Minibinder design against a Methanobacterium zinc ribbon protein

The target was the viral late gene transcription factor 3 zinc ribbon domain-containing protein from Methanobacterium.

Target sequence, possibly a single domain: MKSTIYLKCPQCREHGLLIERQGKYFCANCMYDYTQLNDDRGKLDEILLENIREGGFGFPFSAALYERVTLVSPQEAMEYVKRLAEDNNIELMPSKGIF

Starting binder sequence: DEIERILLKKLREALEENNAKDPPEIWYYIYEVAGAYMDSKYDIDFDKLSKEERKEVSRKFKIELEKIMEKLIRLYNQ

The two are predicted to dock like this:
């Protein structure tokens, strides 16, 4: 059901897919458990910020991560990441294909 | 070409259903539609892959996913 996520892993520092196992989400490269970030929202924010600062498709991947870790709706996750970007002066528009 | 038309139709339906209006929300649904297609196309069992195979599959998956997303952005803007 849920589309896959591709992010820079805070543990191995490599970009990789997140794999799902029994409702938890792990870095495909090093098996870092992203789901534990629900208990460390400061670290979650840092990871989201790093990925949206990279640009490209960082926003959808970051919103998807937040949704999966915190179990909020897609709309709530998008609102959260939009506010986080605004508070940190990060532009979320695609670098190409402005609508 | 036919797949692209199907995905664009799914995107327009998703945007309407969710009342998505601003560019970040449109971008999110482009990701959702492209990702769902990738999930239906690939049945990856990561438990059966070596560490090196997981890295290679992840890299190829990301490349293809982003190509589909970029194409959907271009089609949506036409």
């Amino acid at each position: 059901m849920k589309s896959t996520i591709y992010l820079k892993c805070p543990q191995c520092r490599e970009h990789g897919l997140l794999i799902e196992r029994q409702g938890k989400y792990f870095c495909a490269n090093c098996m870092y458990d992203y789901t534990q970030l629900n208990d460390d929202r400061g670290k979650l924010d840092e990871i989201l910020l790093e990925n949206i600062r990279e640009g490209g498709f960082g926003f959808p991947f970051s919103a998807a991560l937040y949704e999966r870790v915190t179990l909020v709706s897609p709309q709530e996750a998008m609102e959260y990441v939009k506010r986080l970007a605004e508070d940190n002066n990060i532009e979320l528009m695609p670098s190409k294909g402005i609508f | 070409d036919e797949i692209e038309r199907i995905l664009l139709k799914k995107l327009r339906e998703a945007l309407e259903e969710n009342n998505a209006k601003d560019p970040p929300e449109i971008w999110y649904y482009i990701y959702e539609v492209a990702g769902a297609y990738m999930d239906s196309k690939y049945d990856i069992d990561f438990d059966k892959l070596s560490k090196e195979e997981r890295k290679e599959v992840s890299r190829k998956f990301k490349i293809e996913l982003e190509k589909i997303m970029e194409k959907l952005i271009r089609l949506y803007n036409q």

All structures and binding outcomes here were predicted by computation, not measured.

Round 1 made the replacements D22R, S58R, K62R and Y76F in the starting binder. Asp22 had formed a salt bridge with target Lys82, while Ser58, Lys62 and Tyr76 had touched target Leu17, Tyr6 and Phe99, respectively. In silico, the set lowered affinity sharply and was dropped. No reliable bound arrangement emerged, so contacts could not explain the loss, though Arg22 may have repelled target Lys82.

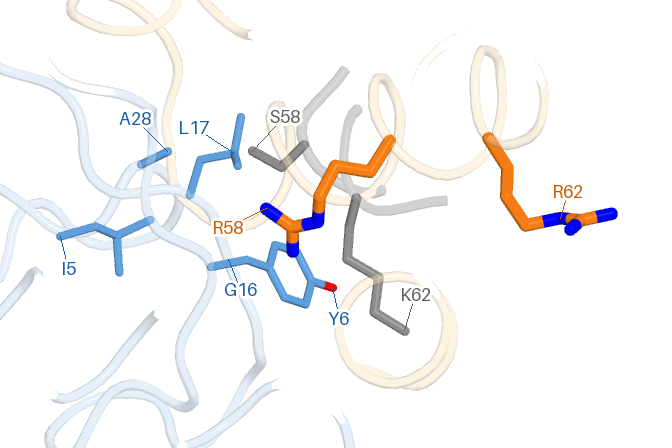
S58R and K62R laid onto the earlier pose, with old side chains gray, new ones orange and target residues, including Tyr6 and Leu17, blue. Dashes in these pictures mark polar contacts in a single prediction; the text counts only contacts that most of the models share.

Round 2 tried Y28K, A36H, D39S and L65V. Tyr28, on the second helix, had lain against target Pro60, Ala63, Pro74 and Met78 and hydrogen-bonded to Glu67. The Ala36 backbone had bonded to target Ser3, Asp39 had grazed the target's N-terminus, and Leu65 had touched target Phe61. Our model estimated that binding was greatly diminished, and the starting design stayed. Lys28 kept only target Ala63 and Met78, and Val65 met target Thr4. Losing a ring from a largely nonpolar patch probably contributed.

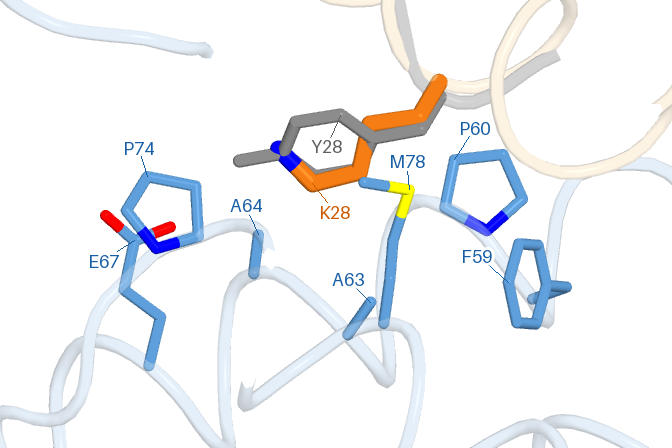
Y28K with target Pro60, Ala63, Glu67, Pro74 and Met78.

Round 3 combined I26L, F46G and K55R. Ile26 had touched target Phe99, loop residue Phe46 had covered target Ile19 and Ala28, and Lys55 had paired with target Glu14. Engineered into the working design, the replacements roughly preserved predicted binding and were not kept. Leu26 and Arg55 held the same partners, as suited their similar chemistry. Gly46 gave up the ring's packing, which suggested it was dispensable.

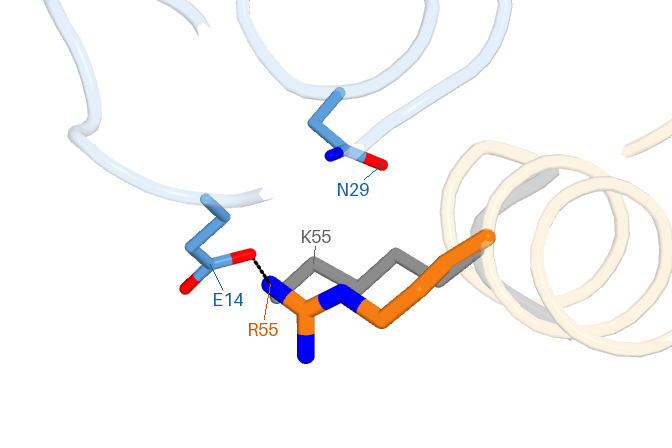
K55R with target Glu14 and Asn29.

Round 4 introduced E25A, F46V, R54Q and N77M. Glu25 had touched target Met78 and paired with Lys82, Phe46 had covered target Ile19 and Ala28, Arg54 had bonded to the target's Ala28 backbone, and Asn77 had grazed its C-terminus. The set was flagged as making little predicted difference to affinity and was left behind. The binder shifted, with Gln54 bonding to target Glu20 and Arg21, and Val46 and Met77 reaching target Met1 and Pro94. These gains may have offset losses such as the salt bridge at position 25.

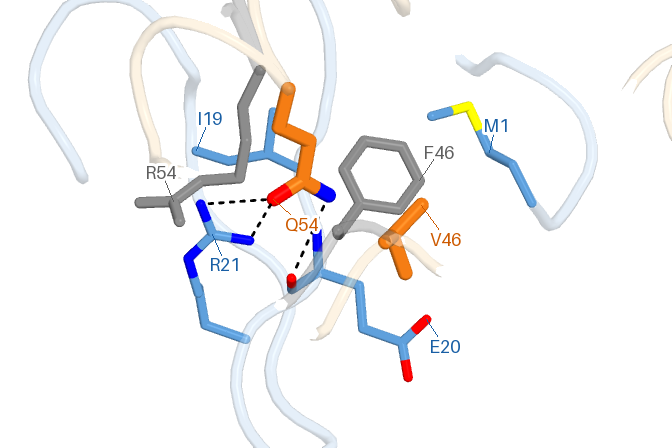
R54Q and F46V with target Met1, Ile19, Glu20 and Arg21, the old binder laid onto the new pose.

Round 5 tested P24L alone. Pro24, near the start of the second helix, had rested against target Phe59 and Lys82. Predicted affinity after P24L stood above that of the working design, and the replacement was carried forward. Leu24 kept both contacts and added target Leu92 and Met93, so its longer aliphatic side chain probably filled this hydrophobic patch better.

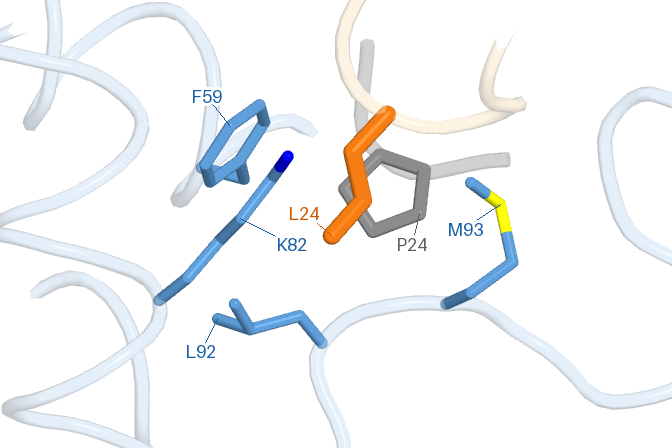
P24L with target Phe59, Lys82, Leu92 and Met93.

Round 6 made E25T. Glu25 had touched target Met78 and paired with Lys82, close to the like charge of target Glu79. In silico, affinity hardly altered, and Glu25 stayed. Thr25 retained only the Met78 contact. The salt bridge apparently added little, or relief from repulsion balanced its loss.

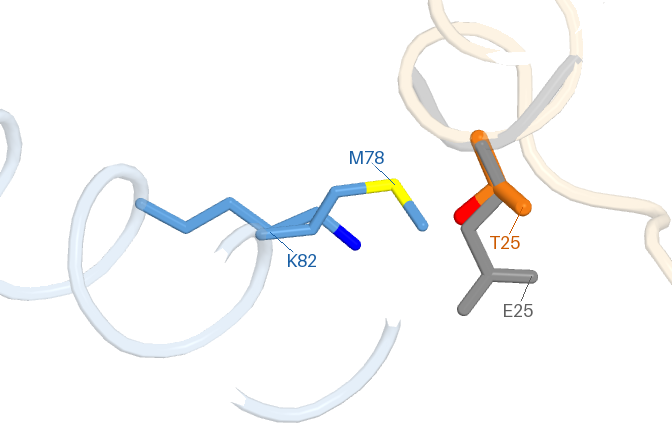
E25T with target Met78 and Lys82.

Round 7 made D22V in the loop before the second helix, where Asp22 had paired with target Lys82. Our model estimated a large loss of binding, and Asp22 stayed. Val22 found no lasting partner, and the links from binder Glu25 to target Lys82 and from binder Asn18 to target Gln75 also disappeared. The aspartate seemed to anchor a wider polar network, consistent with round 1.

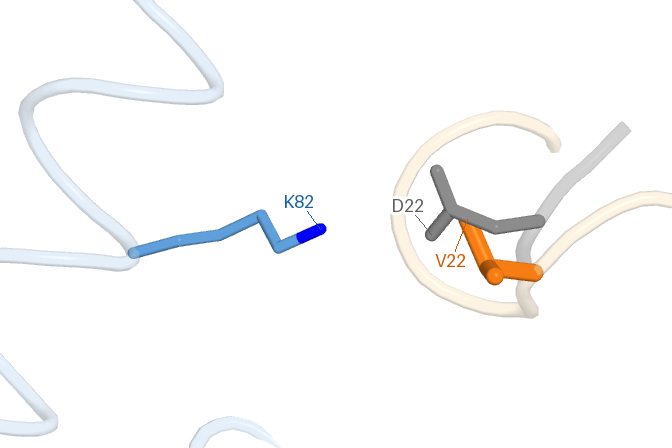
D22V with target Lys82.

Round 8 tried L8H, Y28F and L65Q. Leu8 had made no steady contact, Tyr28 had sat in the target patch around Ala63 while bonding to Glu67, and Leu65 had touched target Phe61. Built into the working design, the set left modelled binding about the same and was not adopted. His8 stayed off the target, and Gln65 bonded to the target's Thr4 backbone. Phe28 kept the packing without the hydrogen bond, suggesting that the ring mattered more than the hydroxyl.

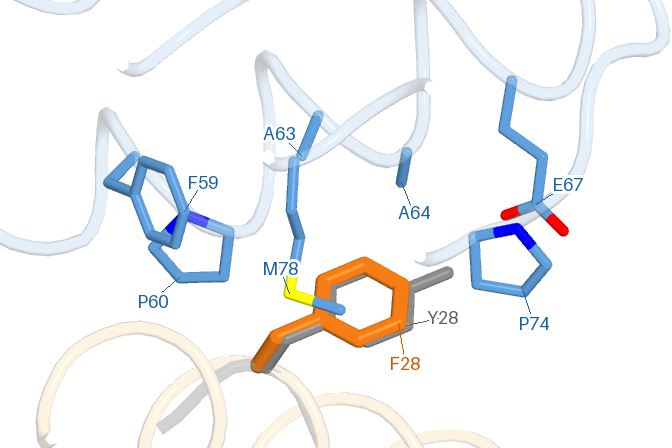
Y28F with target Pro60, Ala63, Glu67, Pro74 and Met78.

Round 9 combined W27Y, S58N and E70L. Trp27 had spanned target Gly56, Phe57, Phe59, Pro60, Met93, Pro94 and Ile98. Ser58 had bonded to the target's Leu17 backbone, and Glu70 had leaned on target Phe57. The set was flagged for a predicted affinity loss and dropped. Tyr27 gained target Phe99 but lost Phe59, Met93 and Ile98, Asn58 bonded to target Asn29 instead, and Leu70 only grazed target Phe57. The smaller ring may have underfilled its site, though it was not tested alone.

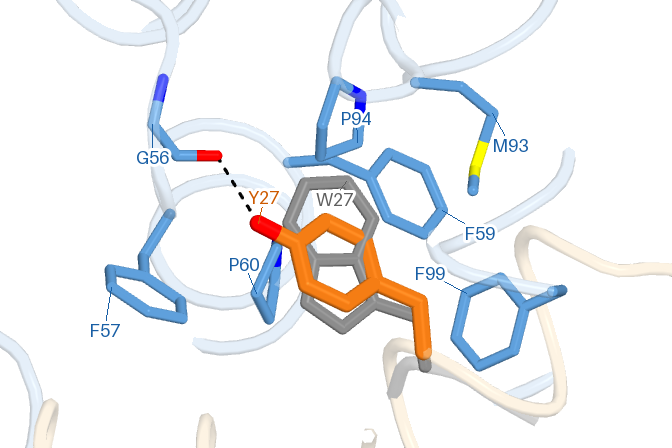
W27Y with target Gly56, Phe57, Phe59, Pro60 and Met93.

Round 10 placed R54P, F61L, K62L and E66Q in the third helix. Arg54 had bonded to the target's Ala28 backbone, binder Phe61 had touched target Ser3 and Leu17, and Lys62 and Glu66 had met target Tyr6 and Phe57. Computed affinity stood below that of the working design, which was retained. Pro54 touched Ala28 without the bond, and binder Asp47 lost its salt bridge to target Arg21. Proline may have disturbed the helix and the preceding loop.

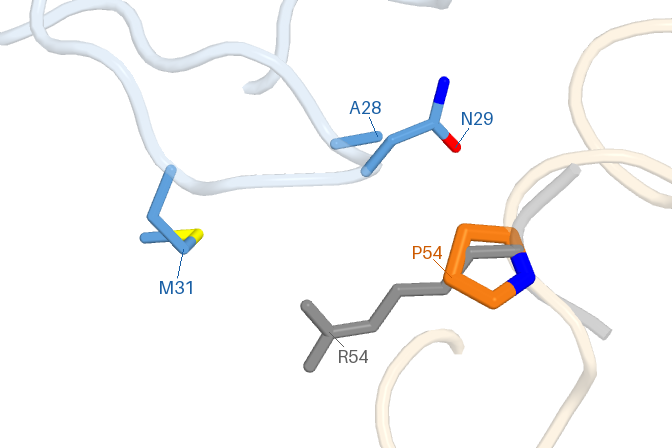
R54P with target Ala28, Asn29 and Met31.

Round 11 introduced L24W, R54W, K62I and E70Y. Leu24 had occupied the target patch around Phe59 and Met93, Arg54 had bonded to target Ala28, and Lys62 and Glu70 had touched target Tyr6 and Phe57. In silico, affinity fell steeply, and the set was discarded. Trp24 traded target Met93 for Pro94, Trp54 lacked the backbone bond, and binder Glu25 parted from target Lys82. The added bulk may have pushed neighbouring contacts out of place.

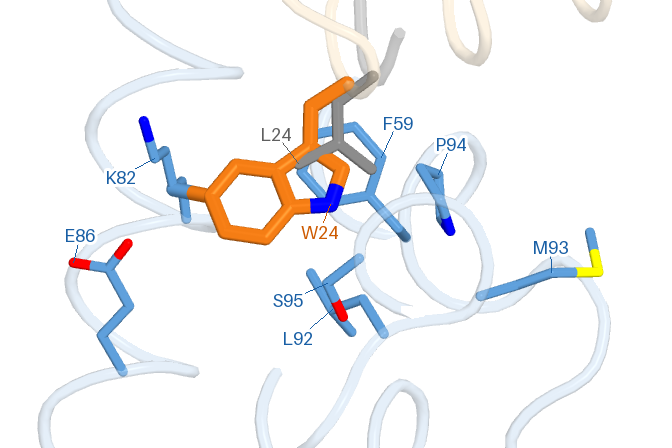
L24W with target Phe59, Lys82, Leu92, Met93 and Pro94.

Round 12 tried E25D, Y31R and L65Q. Glu25 had paired with target Lys82 near Glu79, Tyr31 had bonded to target Thr4 and touched its Pro60, Phe61 and Ala64, and Leu65 had met target Phe61. Our model estimated that the set boosted binding, and all three were carried forward. Asp25 kept the salt bridge without the close like charge. Arg31, although near target Arg68, kept much of the packing and bonded to target Ser3 and the Pro60 backbone. Binder Gln65 and Gly35 both bonded to target Thr4. Better polar pairing plausibly helped, but no single replacement could be credited.

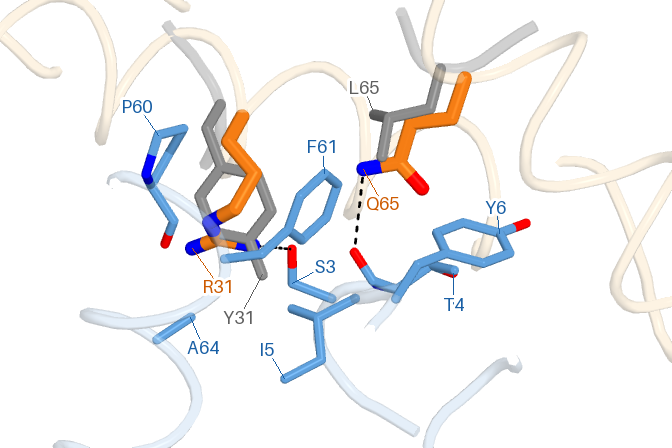
Y31R and L65Q with target Ser3, Thr4, Tyr6, Pro60 and Phe61.

Round 13 combined N18L, P23F and R31D. Asn18 had bonded to target Gln75, Pro23 had touched target Phe99, and Arg31 had bridged the target's N-terminal stretch and its Pro60 helix. Engineered into the working design, the set greatly loosened predicted binding and was dropped. No dependable complex remained to explain why, although aspartate was probably too short to take over arginine's contacts.

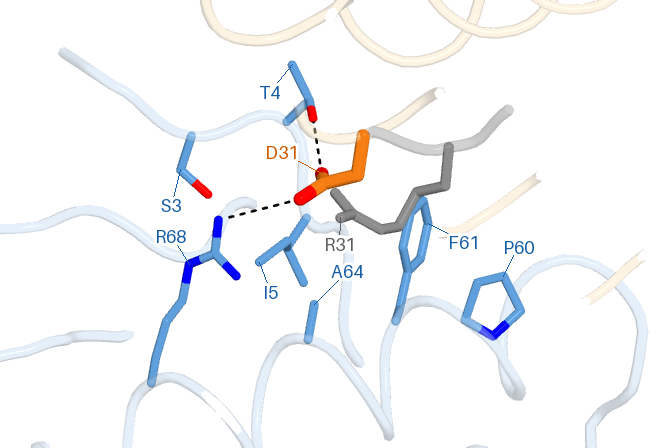
R31D with target Ser3, Pro60, Phe61, Ala64 and Arg68.

Round 14 made D25E, G35N, F46W and I73M. Asp25 had paired with target Lys82, and the Gly35 backbone had bonded to target Thr4. Phe46 had touched target Leu17 and Ile19, and Ile73 target Ile98 and Phe99. The prediction flagged an affinity loss, and none was kept. Asn35 still bonded to Thr4, while Trp46 and Met73 reached target Met1 and Phe57. Glu25 lacked the salt bridge, and binder Asn18 and Arg31 lost hydrogen bonds, so several small losses may have added up.

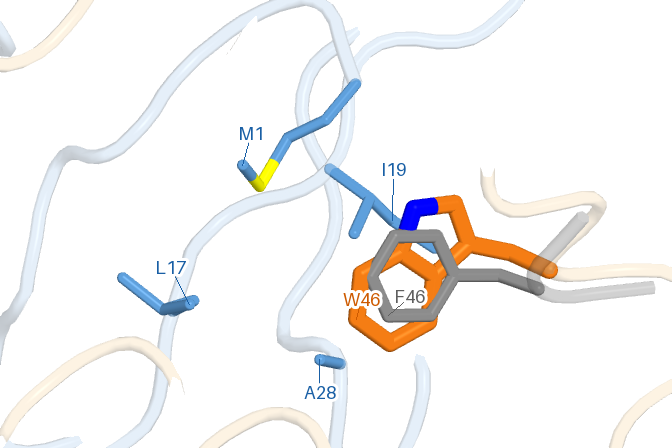
F46W with target Met1, Leu17, Ile19 and Ala28.

Round 15 introduced I30T, M38S, F46A and N77S. Ile30 and Asn77 had touched target Phe99, with Asn77 also bonding to the target's Ile98 backbone. Met38 had grazed target Thr4, and Phe46 had covered target Leu17 and Ile19. Predicted affinity stood far below that of the working design, which stayed. Thr30 and Ser38 made no steady contact, Ser77 scarcely reached the target, and Ala46 kept only Ile19. Since small residues at 46 had been tolerated earlier, lost packing around target Phe99 seemed a likelier cause.

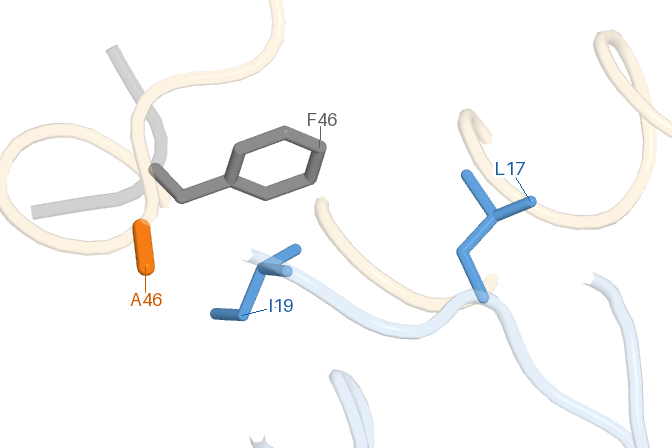
F46A with target Leu17 and Ile19.

Round 16 tried P23L, L24R and K51G. Pro23 had touched target Phe99, Leu24 had sat among target Phe59, Lys82, Leu92 and Met93, and Lys51 had brushed target Asn29. In silico, the set lowered affinity and was dropped. Leu23 added target Met93, and Gly51 had no lasting contact. Arg24 kept leucine's partners but brought a positive charge beside target Lys82, a plausible penalty.

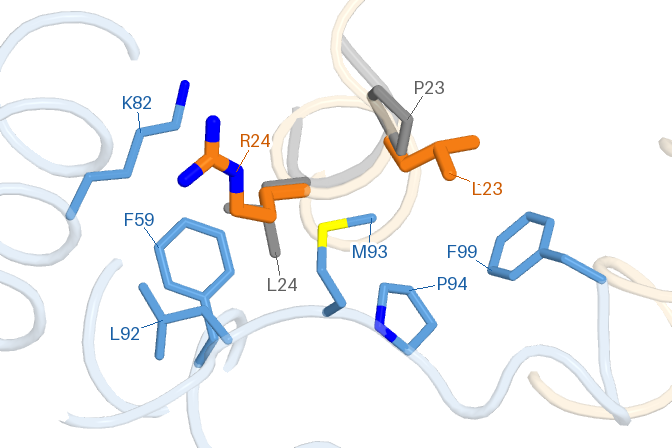
L24R and P23L with target Phe59, Lys82, Met93 and Phe99.

Round 17 combined R54W, E66F and E70V. Arg54 had bonded to the target's Ala28 backbone, and both glutamates had rested on target Phe57. Our model estimated diminished binding, and the set was not kept. Trp54 spread over target Ile19, Ala28 and Met31, and Phe66 over target Tyr6, Phe57 and Phe61. The extra nonpolar contact apparently did not repay the hydrogen bonds lost at binder positions 54 and 35.

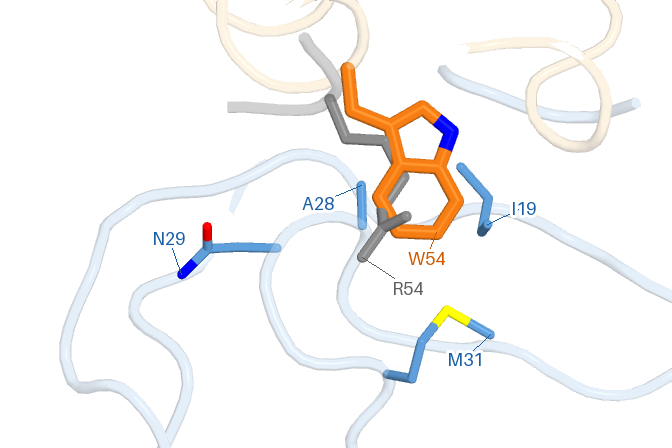
R54W with target Ile19, Ala28, Asn29 and Met31.

Round 18 made N18G, Y28F, E32R and K62H. Asn18 and Tyr28 had bonded to target Gln75 and Glu67, Glu32 had grazed target Ser3, and Lys62 had touched target Tyr6 and His15. Built into the working design, the replacements tightened predicted binding, and all four were carried forward. Gly18 held Gln75 through its backbone, Phe28 kept its packing, and His62 lay against target Tyr6 and Phe61. Arg32 formed a salt bridge with target Glu67 and touched Pro74. It may have given that glutamate a better partner than the lost hydroxyl, though its effect was not isolated.

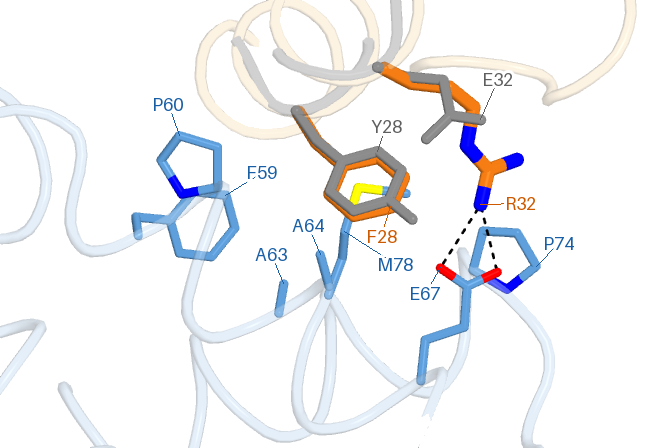
Y28F and E32R with target Ala63, Glu67, Pro74 and Met78.

Round 19 tried I26M, F28Y and F61W. Ile26 had touched target Phe99, Phe28 had occupied the target's Ala63 patch, and binder Phe61 had met target Lys2, Thr4 and Leu17. Computed affinity stood below that of the working design, and the set was dropped. Tyr28 regained its bond to target Glu67, Met26 moved to target Ile98, and Trp61 exchanged target Lys2 and Thr4 for Met1. As either ring had served at 28, altered packing at 26 or 61 seemed the likelier cause.

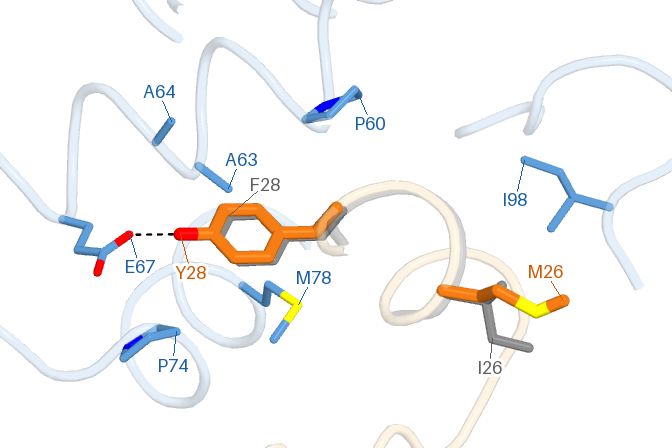
F28Y and I26M with target Ala63, Glu67, Met78 and Ile98.

The best design overall came from round 18 and was predicted to bind far better than the start. It carried N18G, P24L, E25D, Y28F, Y31R, E32R, K62H and L65Q.

Final binder sequence: DEIERILLKKLREALEEGNAKDPLDIWFYIRRVAGAYMDSKYDIDFDKLSKEERKEVSRKFHIEQEKIMEKLIRLYNQ

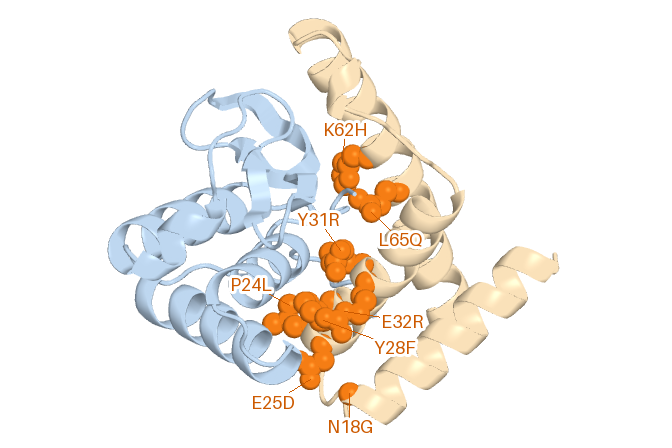
The final complex, with the target pale blue, the binder pale orange and side chains that differ from the start as orange spheres.

The predictions favored a nonpolar face on the binder's second helix: leucine at 24 against target Phe59, Leu92 and Met93, tryptophan at 27 across target Phe57 and Pro60, and an aromatic ring at 28 against target Ala63 and Met78. Binder Ile30, Ile73 and Asn77 helped enclose target Phe99. Around this core, they favored aspartate at 22 for target Lys82, arginine at 32 for target Glu67, and long hydrogen-bonding side chains, Arg31 and Gln65, for target Thr4. Binder positions 25 and 46 were more permissive.

The predictions disfavored losing the acid at 22, placing positive charge or a large ring at 24, shrinking the side chains at 27, 30 or 31, putting lysine at 28, and trading the hydrogen bonding at 54 for proline or tryptophan. Among these preferences, only those for Asp22 and Leu24 rested on single replacements, and the rest were inferred from combined changes.